# Fitting a nanobody to the acids and hydrophobes of a propeller protein

A binder that covers carboxylates must make up for the water it strips from them, while nonpolar groups close by ask for a snug, greasy fit. The site studied here posed both problems at once. It belongs to a two component regulator propeller from Phocaeicola coprocola, possibly a single domain of that protein. All structures and binding outcomes were predictions, with no experiment behind them.

Target sequence: MYIIFILWGCGEKEKTGNLGETKLYFDERLSSISADGDSAFWIGSEAGDIWYMKQRRLQPYNIGADRIYKVVTDSVLSDVRICWIGIRNSGLQKWALGEENVRLVEKYPICNKGCNYSVYDILLTDKKVYVATSQGLYAMSHSEKDSLKLIFLQITVKLHVPVSRLS

Starting nanobody: QVQLQESGGGLVQPGGSLRLSCAASGFTISDGPNRWYRQAPGEEREFVAFISKSGSLINYADSVKGRFTISRDNGKNTLYLQMNSLKPEDTAVYFCVANLNSFTRSWGQGTQVTVSS

Modelled complex:
Amino acid sequence: MYIIFILWGCGEKEKTGNLGETKLYFDERLSSISADGDSAFWIGSEAGDIWYMKQRRLQPYNIGADRIYKVVTDSVLSDVRICWIGIRNSGLQKWALGEENVRLVEKYPICNKGCNYSVYDILLTDKKVYVATSQGLYAMSHSEKDSLKLIFLQITVKLHVPVSRLS
Amino acid sequence: QVQLQESGGGLVQPGGSLRLSCAASGFTISDGPNRWYRQAPGEEREFVAFISKSGSLINYADSVKGRFTISRDNGKNTLYLQMNSLKPEDTAVYFCVANLNSFTRSWGQGTQVTVSS
Repeated sequence: MYIIFILWGCGEKEKTGNLGETKLYFDERLSSISADGDSAFWIGSEAGDIWYMKQRRLQPYNIGADRIYKVVTDSVLSDVRICWIGIRNSGLQKWALGEENVRLVEKYPICNKGCNYSVYDILLTDKKVYVATSQGLYAMSHSEKDSLKLIFLQITVKLHVPVSRLS
Repeated sequence: QVQLQESGGGLVQPGGSLRLSCAASGFTISDGPNRWYRQAPGEEREFVAFISKSGSLINYADSVKGRFTISRDNGKNTLYLQMNSLKPEDTAVYFCVANLNSFTRSWGQGTQVTVSS
């Protein structure tokens, strides 16, 4: 299930924006929505399209990808947003998204031959980038060149076993 | 009337080549980015290749990179996919997709590609 934000109607003049509402139709399935601060958010589609919504303006970006599962802003320089993007069967990627152009910054493989994997969610912290993938939970350093490393959840079970009789 | 029509599919042996064509009518193919997708039986549709509006950005799925080439002939209003070194796992219905605007796409009806001995 996905959320559709409507900015512009089907070429109709019906913008009875009580409080400035605008309706917009997407003719493809949306696959993700991600907040970017208090007043902006990212929208991703099953067809690999990305939009940034801020102040009722919708900026499209076309990076040429499969289904978008997550977009997270890393940093902003003037009109360029550096973003982490989670993609179906194309892994974690970092992109520079500018108003006039887009540029791939880096791909982050999880195997030697760049095996295909999907990224479903991305959590940025000051120190780490955590990534939920089709191959498990991975992390890497946020601020240094690093590679994704699998995080193993260890479950320690404390057993109170009577002293055995050497049986 | 906006239409995309794929052609060039067929049966080919492993290691062989095919060239798919996607003719656009009712709009200009280069007014937006263009894509190829494929869908194998029982599977979800899968991204294959992308060419931006200007042609300056081209991307491929990792599974086809180095074997497939997307291109566009604006004079013929046609998108192409050159497929080389074909493998049985490339067997699928192939769809071309063109953006009509930021929110609207036109999809072709698909052309079958079968890679089999």

Residues are numbered sequentially along each chain, without an antibody numbering scheme. Each mutant was made from, and compared with, the best design so far, called the parent.

## The CDR2 face

The first edit was Phe50→Tyr, at a CDR2 ring that rested on the target's Asn62, Ile63 and Gly64. Checked in silico, it looked like a downgrade. The tyrosine hydrogen-bonded to the Asn62 backbone but left Ile63, and the binder's Arg45 and Asn59 lost contacts with the target's Arg88 and Gly64, respectively. The hydroxyl may have been hard to accommodate against this loop.

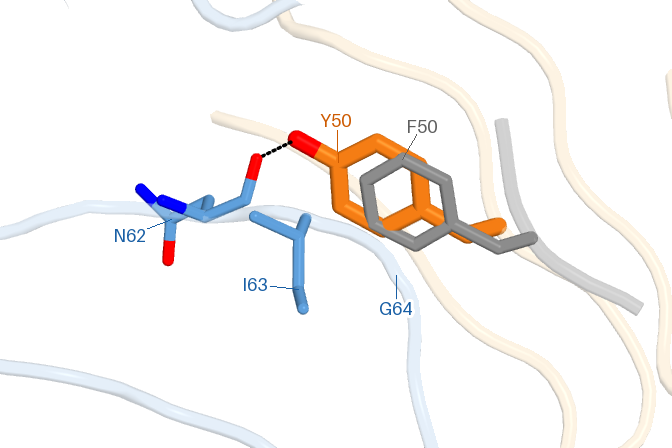
Phe50→Tyr beside target Asn62, Ile63 and Gly64, with the old side chain gray, the new one orange and target residues blue. These views use one predicted model apiece and draw its polar contacts as dashes; the text follows the consensus of the predictions, so the two can differ.

Leu57→Ile altered a CDR2 side chain that lay against the target's Ile63 and Trp95. With this edit applied, binding was predicted to go down. Isoleucine lost both partners and only grazed the target's Val102, while the binder's Phe50 slipped off Ile63 and its Ser102 lost a hydrogen bond to Trp51. Branching nearer the backbone probably gave the wrong shape for this patch.

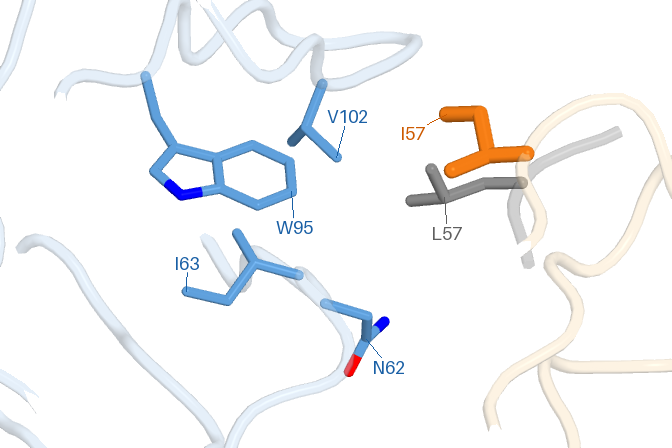
Leu57→Ile with target Asn62, Ile63, Trp95 and Val102.

## CDR3 and the ring at position 50

Ser102→Tyr, Thr104→Ile and Arg105→Thr came together in CDR3. The serine had touched the target's Trp51 and Pro60, and the threonine Asp27. The arginine had formed salt bridges with Glu28 and Asp49, and a backbone hydrogen bond to Asp27. For this trio, predicted binding suffered badly. No reliable pose emerged. Leaving the acids short of positive charge was one plausible cause, though the edits could not be separated.

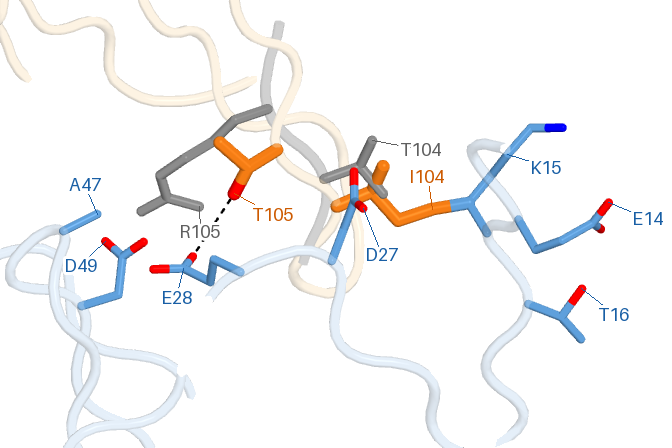
Arg105→Thr and Thr104→Ile near target Asp27, Glu28, Ala47 and Asp49.

The next mutant combined Phe50→Ala, Phe103→Arg and Arg105→Tyr. Besides the loop-covering ring and the salt-bridging arginine, it replaced a CDR3 ring that sat among the target's Leu24, Phe26, Trp51 and Leu58. In silico, it looked like a severe downgrade. The binder could not be placed with confidence. Lost packing, a charge among hydrophobes and lost salt bridges could each have contributed.

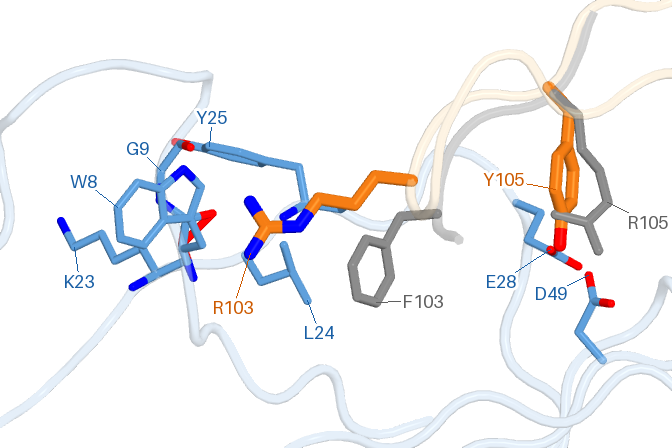
Phe103→Arg and Arg105→Tyr, overlaid on the parent's pose, near target Leu24, Tyr25, Glu28 and Asp49.

Phe50→Ile, made alone, exchanged the ring on the target's Asn62–Gly64 stretch for a branched aliphatic group. Binding was expected to fall steeply. With no dependable pose there were no contacts to inspect, but hydrophobicity alone seemed insufficient. A flat ring may suit the backbone that a glycine leaves exposed.

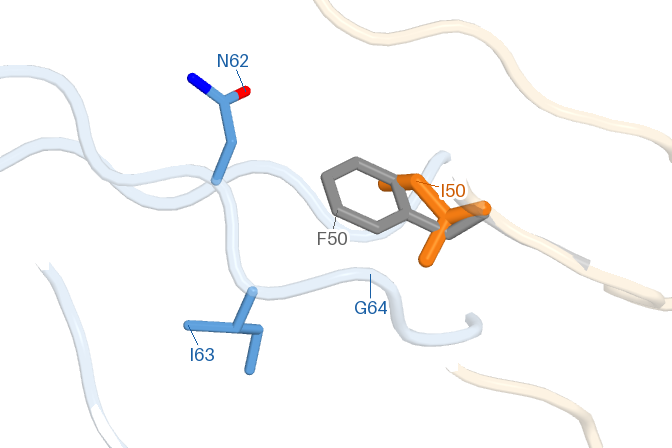
Phe50→Ile, overlaid on the parent's pose, with target Asn62, Ile63 and Gly64.

Phe103→Ile made the same exchange in the target's hydrophobic cluster, where the residue also shared a backbone hydrogen bond with Asp27. Here, predicted binding was essentially unaffected, and the parent was retained. Isoleucine still met Leu24, Phe26 and Trp51, though it lost Leu58 and the hydrogen bond. This position apparently did not require a ring.

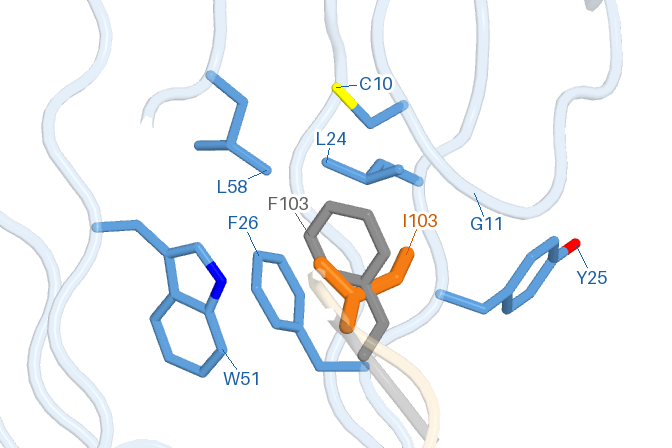
Phe103→Ile among target Leu24, Phe26, Trp51 and Leu58.

## The acidic patch and the neighbouring loop

Pro33→Ala in CDR1 was combined with Asn99→Arg and Arg105→Leu in CDR3. The proline had leaned on the target's Asn62, the asparagine had just brushed Asp49 and Asn62, and the arginine had paired with Glu28 and Asp49. Checked computationally, the mutant looked like an upgrade, and it became the parent.

Arg99 took over the salt bridges to both acids, Leu105 packed against Glu28, and Ala33 kept only a faint contact with Asn62. Supplying the charge from position 99 may have freed position 105 for nonpolar packing, but no single edit could be credited.

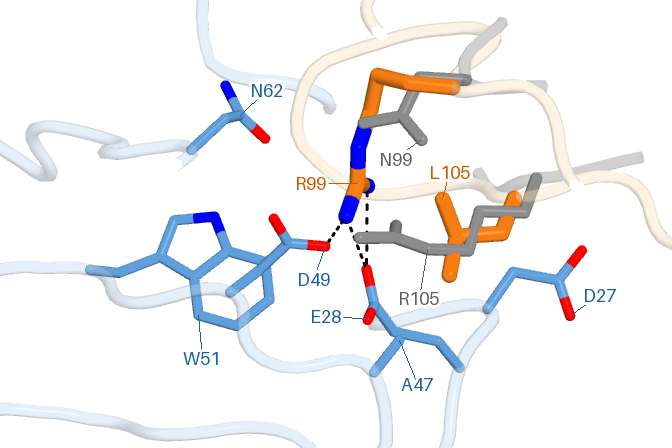
Arg105→Leu and Asn99→Arg with target Asp27, Glu28, Ala47 and Asp49.

Phe50→Tyr was then applied to this parent, whose ring still covered the target's Asn62, Ile63 and Gly64. Binding was predicted to drop sharply. Tyrosine again hydrogen-bonded to the Asn62 backbone, this time packing on Ile63 and Gly64. The contacts did not explain so large a loss, but in neither background did the added hydrogen bond bring a gain.

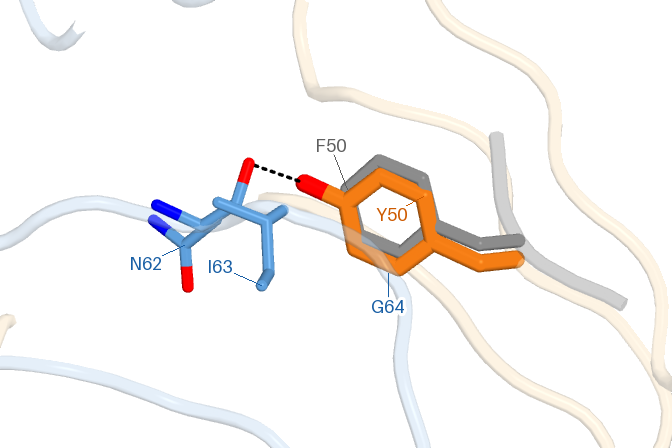
Phe50→Tyr with target Asn62, Ile63 and Gly64.

Another mutant carried Phe50→Leu, Arg99→Asn and Ser102→Asn, changing the ring on the target's loop, the partner of its Glu28 and Asp49, and the serine against its Trp51 and Pro60. On this combination, modelled binding suffered heavily. Leu50 reached only Gly64 and Asn99 formed no salt bridges, whereas Asn102 preserved the serine's contacts. The first two edits were therefore the likelier causes.

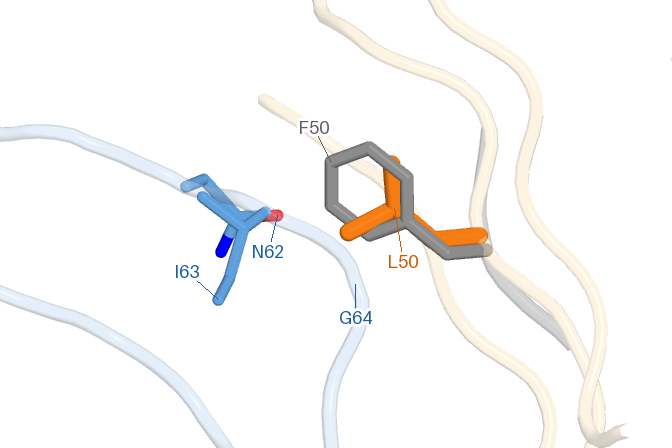
Phe50→Leu with target Asn62, Ile63 and Gly64.

Leu57→Ile was also revisited, with the leucine still against the target's Ile63 and Trp95. In silico, it looked like a downgrade. Isoleucine again traded those partners for the target's Val102, and the binder's Asn59 lost its hydrogen bond to the Gly64 backbone. The repeat suggested that shape mattered, since the two side chains are isomers.

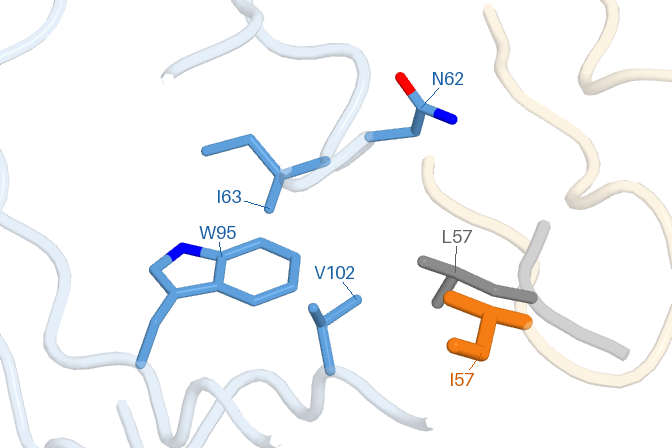
Leu57→Ile near target Asn62, Ile63, Trp95 and Val102.

Arg35→Ser, Asn59→Ile and Arg99→Thr spanned all three CDRs. Arg35 had bonded to the target's Asp49 and Ala47 backbone, Asn59 to the Gly64 backbone, and Arg99 to Glu28 and Asp49. With these edits, binding was expected to go far down. No credible pose was found. Removing both of Asp49's cationic partners was a likely burden, and isoleucine could not replace an amide's hydrogen bonding.

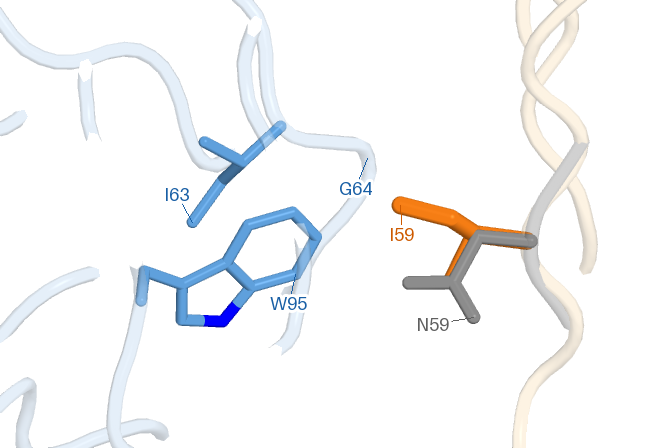
Asn59→Ile, overlaid on the parent's pose, with target Ile63, Gly64 and Trp95.

Ala33→Val, Leu57→Lys and Ser102→Gly came next. The alanine had skimmed the target's Asn62, the leucine had covered Ile63 and Trp95, and the serine had met Trp51 and Pro60. As for this set, predicted binding suffered greatly. The pose was uncertain, leaving only conjecture: lysine may have suited the nonpolar patch poorly, and glycine may have loosened CDR3.

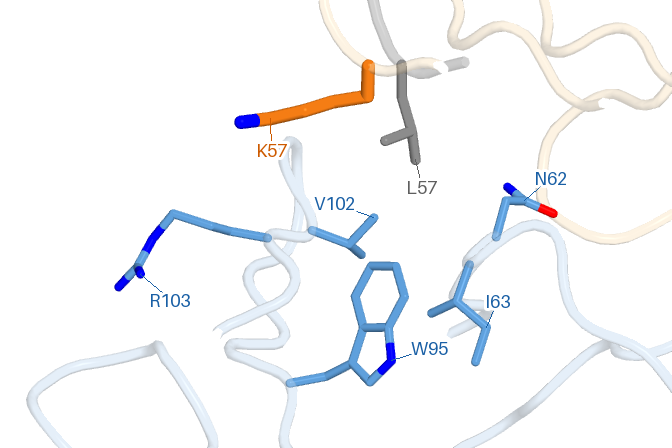
Leu57→Lys near target Ile63, Trp95, Val102 and Arg103.

## CDR3 along the target's edge

Leu105→Ala trimmed the side chain that lay on the target's Glu28. Checked in silico, it looked like a major downgrade. Alanine made a backbone hydrogen bond to Asp27 but no longer packed on Glu28. Both leucine and the original arginine had covered that glutamate, suggesting that the position needed reach.

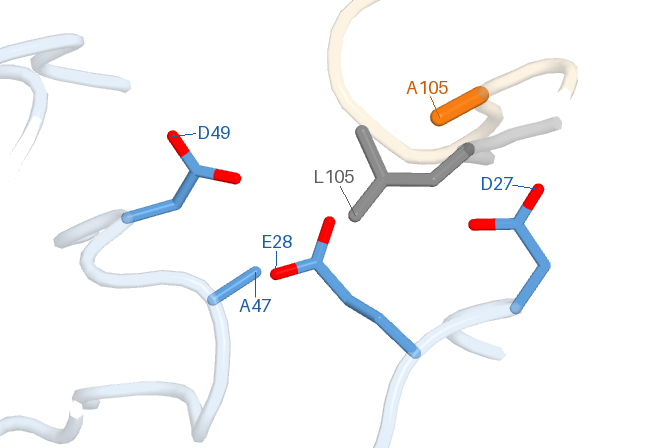
Leu105→Ala with target Asp27, Glu28, Ala47 and Asp49.

Phe103→Val shrank a residue that, in this parent, touched the target's Phe26 and Leu58 and shared a backbone hydrogen bond with Asp27. Binding was predicted to go up, and the mutant became the parent. Valine gave up Leu58 but kept Phe26 and the hydrogen bond, so no new contact explained the gain. A compact, β-branched residue may have supported that backbone pairing. Isoleucine, also branched but larger, had lost the bond and brought no gain, although in a different parent.

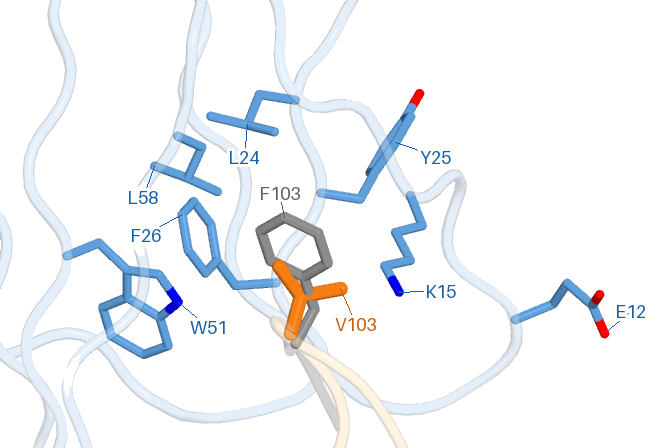
Phe103→Val near target Leu24, Phe26, Trp51 and Leu58.

Asn59→Leu, Arg99→His and Leu105→Lys replaced the hydrogen-bond partner of the target's Ile63 and Gly64 backbone, the arginine between its acids, and the leucine on its Glu28. On these edits, computed binding suffered severely. No trustworthy pose remained. Histidine, shorter and mostly neutral, was probably a poor substitute for arginine, and lysine did not rescue the combination.

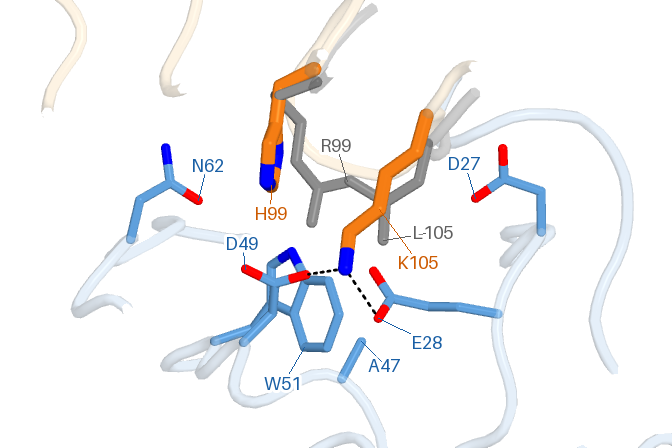
Leu105→Lys and Arg99→His with target Asp27, Glu28, Ala47 and Asp49.

## What the target wants

The best design carried Pro33→Ala, Asn99→Arg, Phe103→Val and Arg105→Leu. It had a confidently modelled interface and was predicted to bind far better than the starting nanobody.

Final sequence: QVQLQESGGGLVQPGGSLRLSCAASGFTISDGANRWYRQAPGEEREFVAFISKSGSLINYADSVKGRFTISRDNGKNTLYLQMNSLKPEDTAVYFCVARLNSVTLSWGQGTQVTVSS

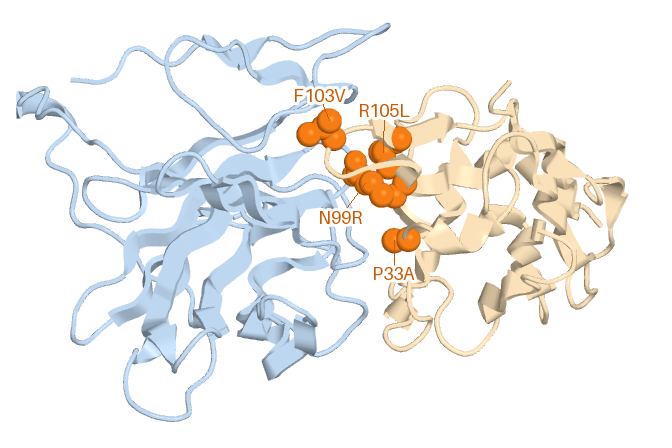
The final complex, with the target pale blue, the binder pale orange and side chains that differ from the start as orange spheres.

The predictions favored positive charge facing the target's acids, with binder Arg99 bridging Glu28 and Asp49 and Arg35 also engaging Asp49. Nearby, they favored a side chain long enough to cover Glu28 at position 105, such as leucine, and a compact hydrophobe at 103 whose backbone paired with Asp27.

On the CDR2 face, they favored phenylalanine at 50 over the target's Asn62–Gly64 and leucine at 57 against Ile63 and Trp95. Asn59 supplied hydrogen bonds to that loop's backbone, though it was never changed alone. The binder's framework also contributed, untested, through Tyr37 and Phe47 packing and salt bridges from Glu44 and Asp62.

The predictions argued against tyrosine or isoleucine at 50, isoleucine at 57 and alanine at 105. They also disfavored every combination that left the target's Glu28 without an arginine partner.